A Study Guide to the Binding Site on an ACT Domain Protein

A phenylalanine on a target helix gives this site its most distinctive feature: a greasy aromatic ring within reach of a binder's helix. The target is an ACT domain protein from Eubacteriales; ACT domains are small regulatory modules, many of which sense amino acids. Both the structures and the binding effects described here are predicted, and nothing was measured.

Target sequence: MFIKQLSVFLENKRGRLVEITELIAQAGIDLRAVSLADTSDFGILRVIVDKPDEAEKVLRAAGHTVALTDVIAVGLKDDPGQFSKAIKVLAENNIQVEYMYAFTGNHQGTAYVIMKLDDLDAGIKALNQSGATILTTDDVYNM
Starting binder sequence: GYARLTPYGTLIVVYRDENGNKIEVSVTVGFLEEEKRKQQLSIHRIMIESFKNEDPELYEKAIKLLEELEKQ

In silico complex, binder last:
Amino acid sequence: MFIKQLSVFLENKRGRLVEITELIAQAGIDLRAVSLADTSDFGILRVIVDKPDEAEKVLRAAGHTVALTDVIAVGLKDDPGQFSKAIKVLAENNIQVEYMYAFTGNHQGTAYVIMKLDDLDAGIKALNQSGATILTTDDVYNM
Amino acid sequence: GYARLTPYGTLIVVYRDENGNKIEVSVTVGFLEEEKRKQQLSIHRIMIESFKNEDPELYEKAIKLLEELEKQ
């Protein structure tokens, strides 16, 4: 259920995003999702890949600072109100959604959102009870 | 809450849930092919609708930025 996100710390320099995505591609690693969180001081590139341990090694060998973070991928439904309800269910259960961004791939015709929660186990339980779809690790890594 | 486009092609929205906690919603499309770019922007639109009723003023700002990005 938990997906490993790579968090890559960037100085805000031109071309850093392209450099990292090219290193991942050259290693034969598939990019599933990306978000660049940017501050005035530095950037944090968040990526989901099919081979997170290999990507970590490749990026560290190239001199990048990398951390692994546990996240989940939550399915979108055709009804926009269903996603808003899922967010409210998490809030009602005192589970903080710290951030979310779009998953770039589809699984079985469904679009997914990556979510970082403060309590992943409780969040998965609450989302399942509300009828939300959550990707398994096999779904993400073996697409 | 706030909404902005970053220099690196990320549309970011930060809003507060009913408990007052900050939630960041983002999409980065600067390197995506047109078809995937459209998909990502569509997903972002759905995500920001989750706070439309709670903060309609922020929602309108976020939608305007999204529409600007869609024109590119």
């Amino acid at each position: 259920m938990f997906i490993k996100q790579l968090s890559v710390f960037l100085e805000n320099k031109r071309g850093r995003l392209v450099e990292i995505t090219e290193l991942i591609a050259q290693a034969g690693i598939d990019l599933r999702a990306v978000s660049l969180a940017d501050t005035s001081d530095f950037g944090i590139l968040r990526v989901i890949v099919d081979k997170p341990d290999e990507a970590e090694k490749v990026l560290r060998a190239a001199g990048h600072t990398v951390a692994l973070t546990d996240v989940i991928a939550v399915g979108l439904k055709d009804d926009p109100g269903q996603f808003s309800k899922a967010i409210k269910v998490l809030a009602e259960n005192n589970i903080q959604v710290e951030y979310m961004y779009a998953f770039t791939g589809n699984h079985q015709g469904t679009a997914y959102v990556i979510m970082k929660l403060d309590d992943l186990d409780a969040g998965i339980k609450a989302l399942n009870q509300s009828g939300a779809t959550i990707l398994t690790t096999d779904d993400v890594y073996n697409m | 809450g706030y909404a902005r486009l970053t220099p690196y092609g990320t549309l970011i929205v930060v809003y507060r849930d009913e408990n007052g906690n900050k939630i960041e919603v983002s999409v980065t499309v600067g390197f995506l092919e047109e078809e995937k770019r459209k998909q990502q922007l569509s997903i972002h639109r759905i995500m920001i609708e989750s706070f439309k009723n709670e903060d309609p003023e922020l929602y309108e700002k976020a939608i305007k930025l999204l529409e600007e990005l869609e024109k590119q």

The phenylalanine is F83. In the starting design, I46, M47 and S50 on the binder's first helix touch it. Elsewhere, the binder's third strand pairs with the target strand around E98 and M100, and binder loops reach target residues N12, V34, L36 and A91. Each design below changes the baseline, the best design so far, which at first is the starting one.

1. The baseline's T28, in a loop, touches target S35 and L36 and hydrogen-bonds to the backbone of L36. Its Q40, on helix 1, rests against target A102 and T104. The replacements are T28P and Q40L. How does binding respond? Result: a large predicted loss, so the baseline stays. The model finds no placement it can trust, so new contacts can't be read. One possible reason is that proline's rigid ring restricts the loop.

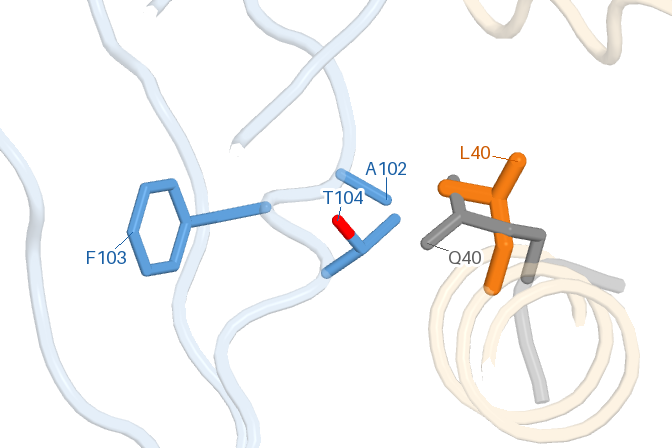
Close-up of Q40L near target A102, F103 and T104, with the old side chain gray, the new one orange and the target's residues blue. Only one of the repeated predictions is pictured each time, with dashes for its possible hydrogen bonds; the description keeps to bonds found in a majority of the models.

2. Loop residue Y8 touches target N12 and hydrogen-bonds to its backbone. On strand 3, S26 hydrogen-bonds to target S35, while its backbone pairs with that of M100. What follows from the replacements Y8E and S26D? Result: this design is predicted to weaken binding greatly, and the baseline is unchanged. Again the binder can't be placed reliably. Losing the tyrosine's aromatic bulk may contribute, though the two changes can't be separated.

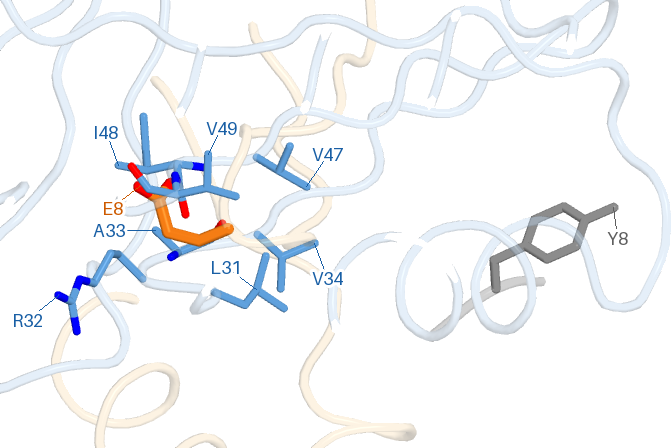
Close-up of Y8E, laid onto the earlier design's pose, with target residues including V34, V47 and V49.

3. Three replacements come together: N21D on strand 3, F31Q in a loop and I43E on helix 1. The old N21 touches target Q96, F31 touches V34, and I43 sits against L76, A102 and A111. Does the interface tolerate them? Result: binding is predicted to weaken by a large margin; the baseline stands. D21 still meets Q96, but Q31 shifts to target V18 and E43 keeps only A111. A likely strain is the charge E43 brings to a mostly nonpolar pocket.

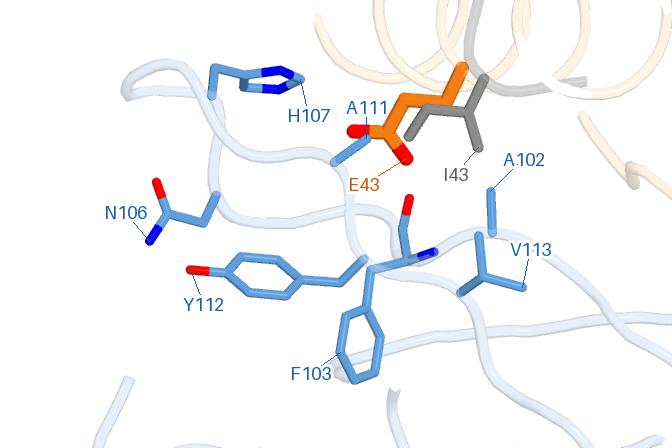
Close-up of I43E beside target residues including A102, A111 and V113.

4. On strand 3, E24 forms a salt bridge with target R46, touches Y99, and pairs through its backbone with E98 and M100. Q39, on helix 1, hydrogen-bonds to target N106, while loop residue P7 has no steady contact. What do P7D, E24V and Q39E do together? Result: a large predicted loss leaves the baseline in place. V24 keeps the strand pairing and Y99 but not the salt bridge, and E39 only grazes T104 and G105. Presumably R46 misses its acidic partner.

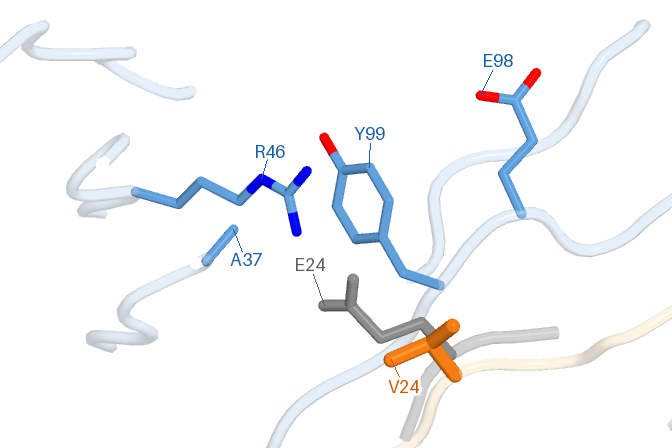
Close-up of E24V with target A37, R46, E98 and Y99.

5. N19, in a loop, hydrogen-bonds to the backbone of target A91. On helix 1, I46 touches target L76 and F83, and S50 touches F83 and S84. Can N19Q, I46E and S50N improve on that? Result: the design is predicted to weaken binding, and the baseline remains. Q19 only brushes A91, and E46 keeps F83 but leaves L76. N50 touches F83 and I87 and gains a hydrogen bond to S84. The charge on E46 is probably costly beside nonpolar neighbors.

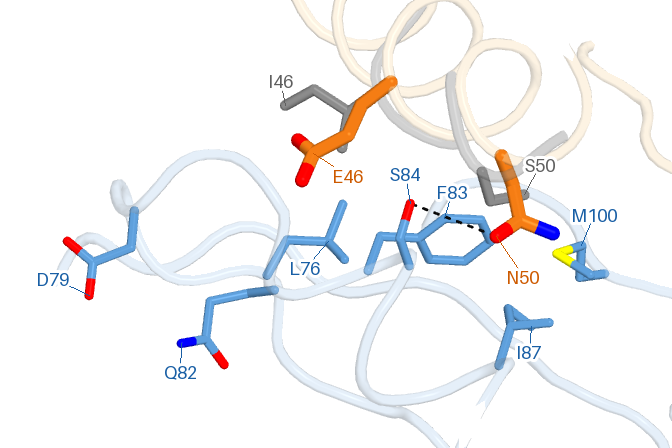
Close-up of S50N and I46E with target residues including L76, F83, S84 and I87.

6. Q40L returns, now with S50A on helix 1 and K61E on helix 2. The baseline's Q40 touches target A102 and T104, S50 touches F83 and S84, and K61 has no steady contact. Where does this combination lead? Result: to a large predicted loss, with no change of baseline. The predicted pose is too uncertain to show what the new side chains meet, so the contacts offer no explanation.

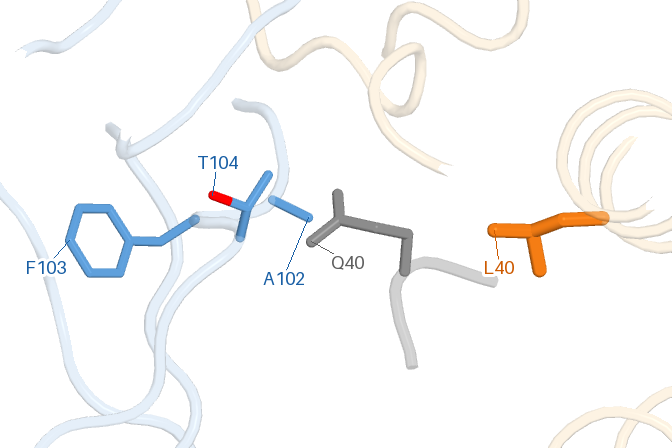
Close-up of Q40L, laid onto the earlier design's pose, with target A102, F103 and T104.

7. This design pairs E24N on strand 3 with M47E on helix 1. E24 holds target R46 by a salt bridge, touches Y99 and pairs with the target strand; M47 nestles among target F83, M100, Y101 and V113. Can both positions take these side chains? Result: binding is predicted to fall sharply, and the baseline is kept. No dependable pose emerges. An acid at position 47 is probably a poor match for such nonpolar surroundings, although E24N may matter too.

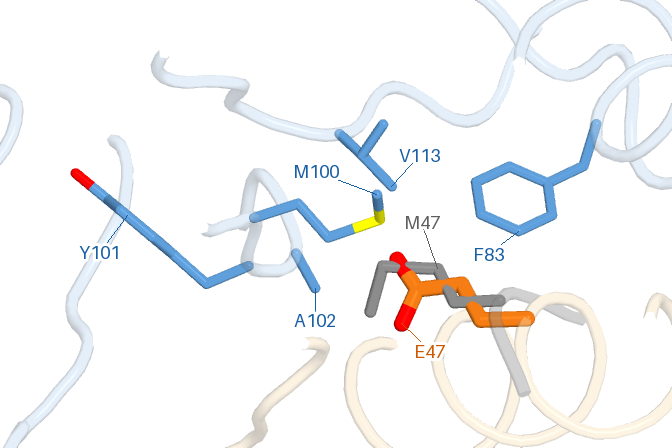
Close-up of M47E with target residues including F83, M100, Y101 and V113.

8. What if N19I, I43T and I46M are made together? The old N19 hydrogen-bonds to the backbone of target A91, I43 touches L76, A102 and A111, and I46 touches L76 and F83. Result: no clear predicted change, so the baseline is retained. I19 touches A91, T43 keeps A102 and A111, and M46 reaches P80, F83 and A111. The near-tie may reflect three uncharged replacements that hold on to most of the old neighbors.

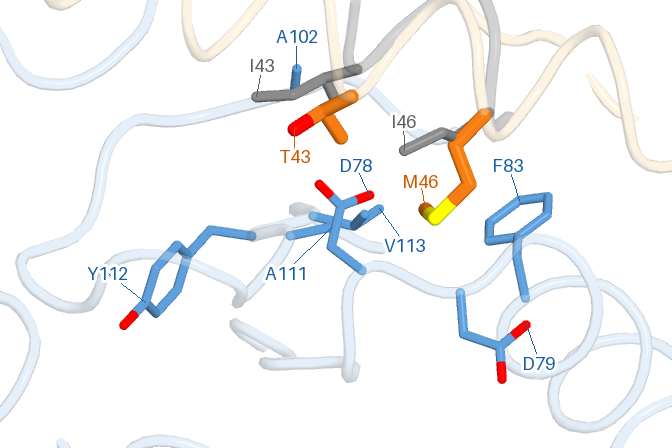
Close-up of I46M and I43T with target residues including F83, A102 and A111.

9. K22, on strand 3, only grazes target Q96, V97 and E98. Here K22E joins Q40L and S50A on helix 1, where Q40 touches target A102 and T104 and S50 touches F83 and S84. Is the trio an advance? Result: a large loss is predicted, and the baseline holds. The new contacts can't be resolved. K22E does put a negative charge near target E98, a plausible source of repulsion, but its share of the effect is unknown.

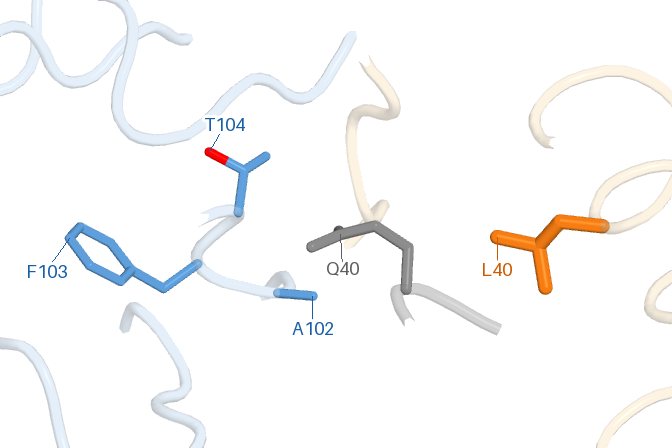
Close-up of Q40L, laid onto the earlier design's pose, with target A102, F103 and T104.

10. P7L changes a loop residue without steady contact. E24Q alters the strand residue that salt-bridges target R46, and M47E the helix residue that touches F83, M100, Y101 and V113. How does the set fare? Result: it is predicted to weaken binding, so the baseline carries on. L7 merely skims target R14 and L36. Q24 keeps a hydrogen bond to R46 and contact with Y99, but pairs only with M100. E47 retains F83 alone, perhaps because its charge suits that nonpolar pocket badly.

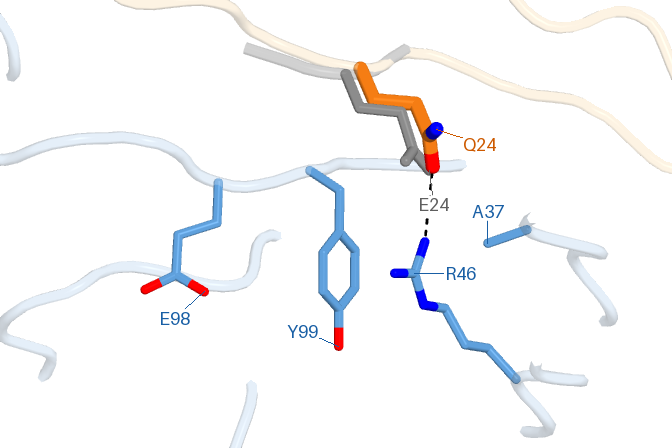
Close-up of E24Q with target A37, R46, E98 and Y99.

11. A much larger side chain enters the loop with N19W, alongside Q40L on helix 1. N19 hydrogen-bonds to the backbone of target A91, and Q40 touches target A102 and T104. Does the added size pay? Result: a predicted loss, with the baseline unchanged. W19 spreads over target K88, A91 and E92, while L40 touches A102, F103 and T104. Both residues touch more than before, so these contacts don't explain the result.

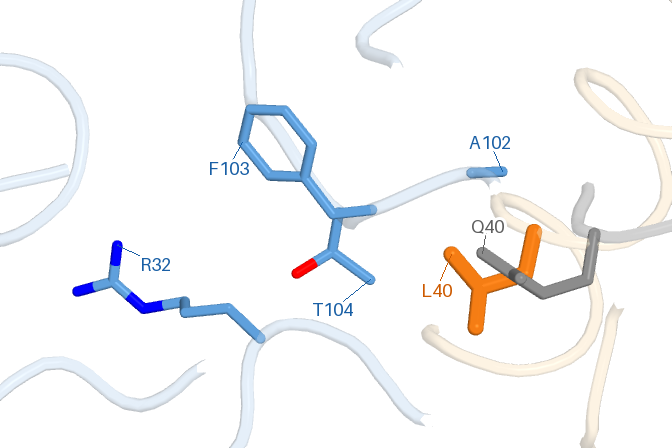
Close-up of Q40L with target R32, A102, F103 and T104.

12. In the loop, E18 touches target A91 but lies near E92, which carries the same charge. On helix 1, K36 has no steady contact and Q39 hydrogen-bonds to target N106. What do E18I, K36E and Q39R bring? Result: a predicted gain, and this design becomes the baseline. I18 keeps A91. E36 touches T104 and hydrogen-bonds to the backbone of G105, and R39 touches G105. Relief from the repulsion at E92 may help, but the three effects aren't separated.

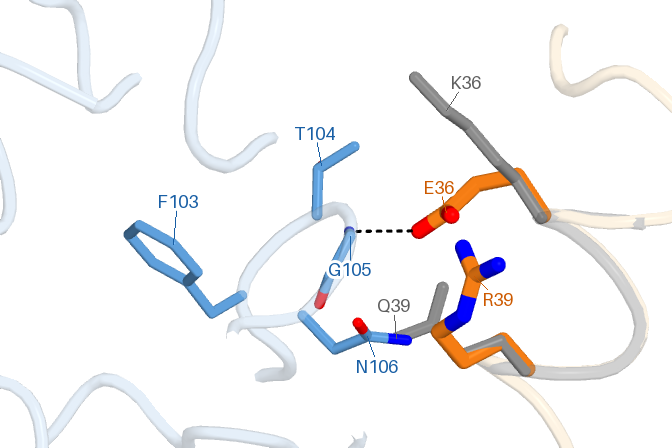
Close-up of Q39R and K36E with target F103, T104, G105 and N106.

13. In the new baseline, Y15 on strand 2 barely reaches target I87 and M100, while I46 on helix 1 touches L76, P80 and F83. What happens with Y15F and I46N? Result: the pair is predicted to strengthen binding and is carried forward. F15 still only grazes I87. N46 hydrogen-bonds to D78, at both its side chain and its backbone, and touches D79, P80 and F83. A neutral polar group probably suits this mixed spot, though Y15F came along with it.

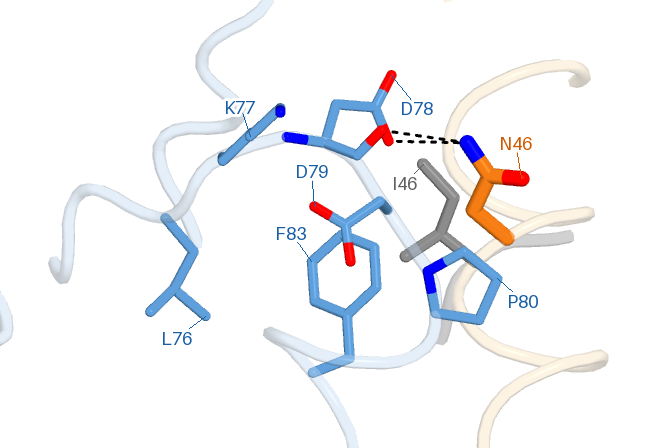
Close-up of I46N with target residues including L76, D78, D79, P80 and F83.

14. D17, on strand 2, touches target A91. On strand 3, K22 hydrogen-bonds to Q96 through its backbone, and E24 salt-bridges R46. Do D17L, K22N and E24Y suit these places? Result: a large predicted loss, so the baseline from design 13 stays. L17 has no steady contact, and N22 only grazes Q96, V97 and E98. Y24 touches A37 and Y99 and hydrogen-bonds to the backbone of D38, yet being uncharged it can't replace the salt bridge, a likely part of the cost.

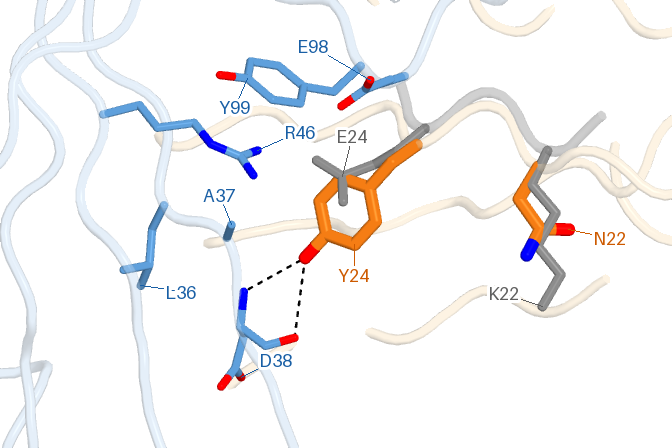
Close-up of E24Y and K22N with target residues including A37, D38, R46 and Y99.

15. T10 on strand 2 and T28 in a loop both hydrogen-bond to the backbone of target L36, while S50 on helix 1 touches P80, F83 and S84. What is the effect of T10S, T28F and S50A? Result: binding is predicted to strengthen, and this design is the new baseline. S10 keeps its hydrogen bond and touches L36, F28 covers V34, S35 and L36, and A50 retains all three neighbors. The larger nonpolar surface of F28 is a plausible contributor, not an isolated cause.

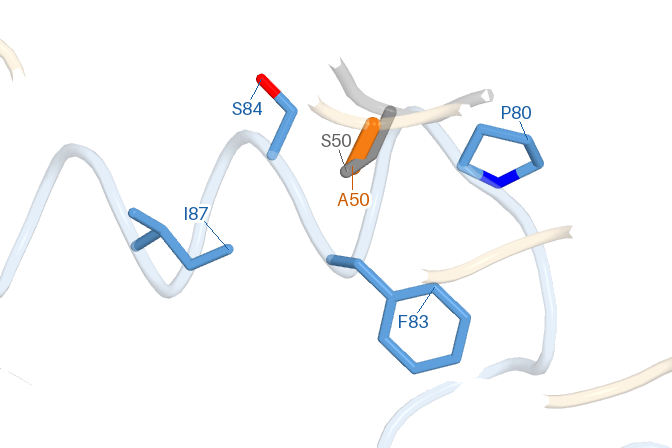
Close-up of S50A with target P80, F83, S84 and I87.

16. Two small changes on helix 1 are E36D and N46D. E36 touches target T104 and G105 and hydrogen-bonds to the backbone of G105; N46 hydrogen-bonds to D78 and touches P80 and F83. Do such close relatives serve equally well? Result: no, a loss is predicted, and the baseline remains design 15. D36 only brushes T104. D46 touches D79, P80 and F83, but now sits near D78 with the same charge, so repulsion is a likely factor.

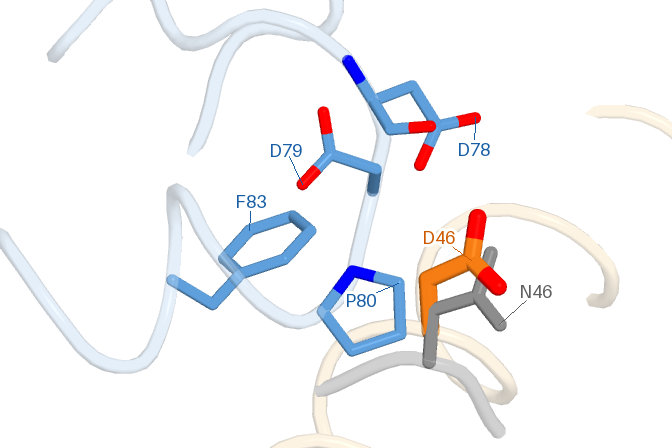
Close-up of N46D with target D78, D79, P80 and F83.

17. Y8 now hydrogen-bonds to the backbones of target L10 and G43 and touches K13, L36, D38 and F42. E24 salt-bridges R46, and F28 covers V34, S35 and L36. How do Y8R, E24F and F28M compare? Result: the design is predicted to weaken binding greatly, and the baseline stands. R8 gains a salt bridge with D38 but leaves K13, F42 and G43. F24 keeps Y99 and the strand pairing, and M28 touches L17, V34 and L36. Losing the charge partner of R46 probably hurts.

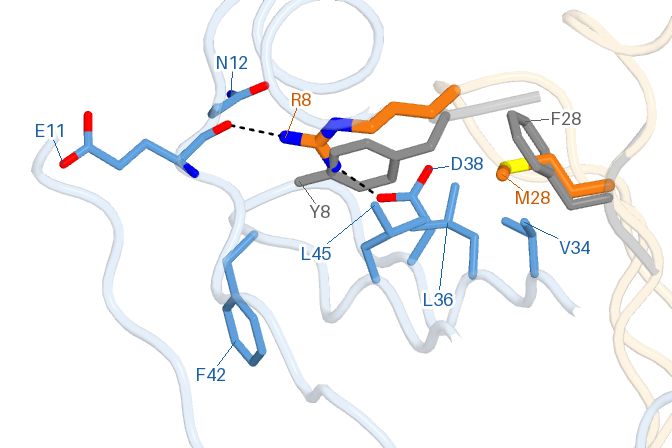
Close-up of Y8R and F28M with target residues including V34, L36, D38 and F42.

The best design overall is design 15, predicted to bind far more strongly than the starting one. It carries T10S, Y15F, E18I, T28F, K36E, Q39R, I46N and S50A.

Final binder sequence: GYARLTPYGSLIVVFRDINGNKIEVSVFVGFLEEEERKRQLSIHRNMIEAFKNEDPELYEKAIKLLEELEKQ

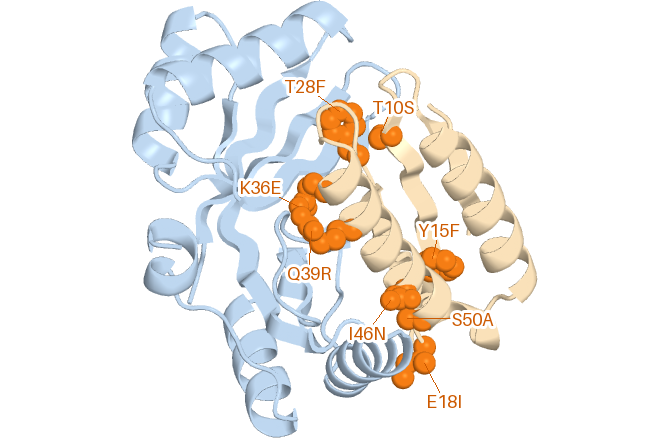
The whole final complex, with the target pale blue, the binder pale orange, and the side chains that differ from the start shown as orange spheres.

What does this target want from a binder? The predictions favor an acid at position 24, facing R46. Valine, asparagine, glutamine, tyrosine and phenylalanine there all appear in weaker designs, though always beside other changes.

Around F83, they favor a nonpolar residue at 47, where glutamate twice accompanies a loss, and a small one at 50. Alanine at 50 is part of one gain, and both of its losses also include Q40L. Position 46 favors neutral side chains: asparagine arrives with a gain and methionine with no clear change, while glutamate and aspartate come with losses. Position 43 seems to accept isoleucine or threonine, but glutamate there comes with a large loss.

Near L36, tyrosine at 8 and phenylalanine at 28 look favorable. Near A91, isoleucine at 18 avoids a clash of charge with E92. By T104 and G105, glutamate at 36 and arginine at 39 belong to a design with a gain, and glutamine at 40 is safer than leucine, which is present in four losses.

The main things to avoid are negative charge beside D78 or among the nonpolar residues near F83, and proline at 28. Most replacements were tried in groups, so these remain leanings, not settled rules.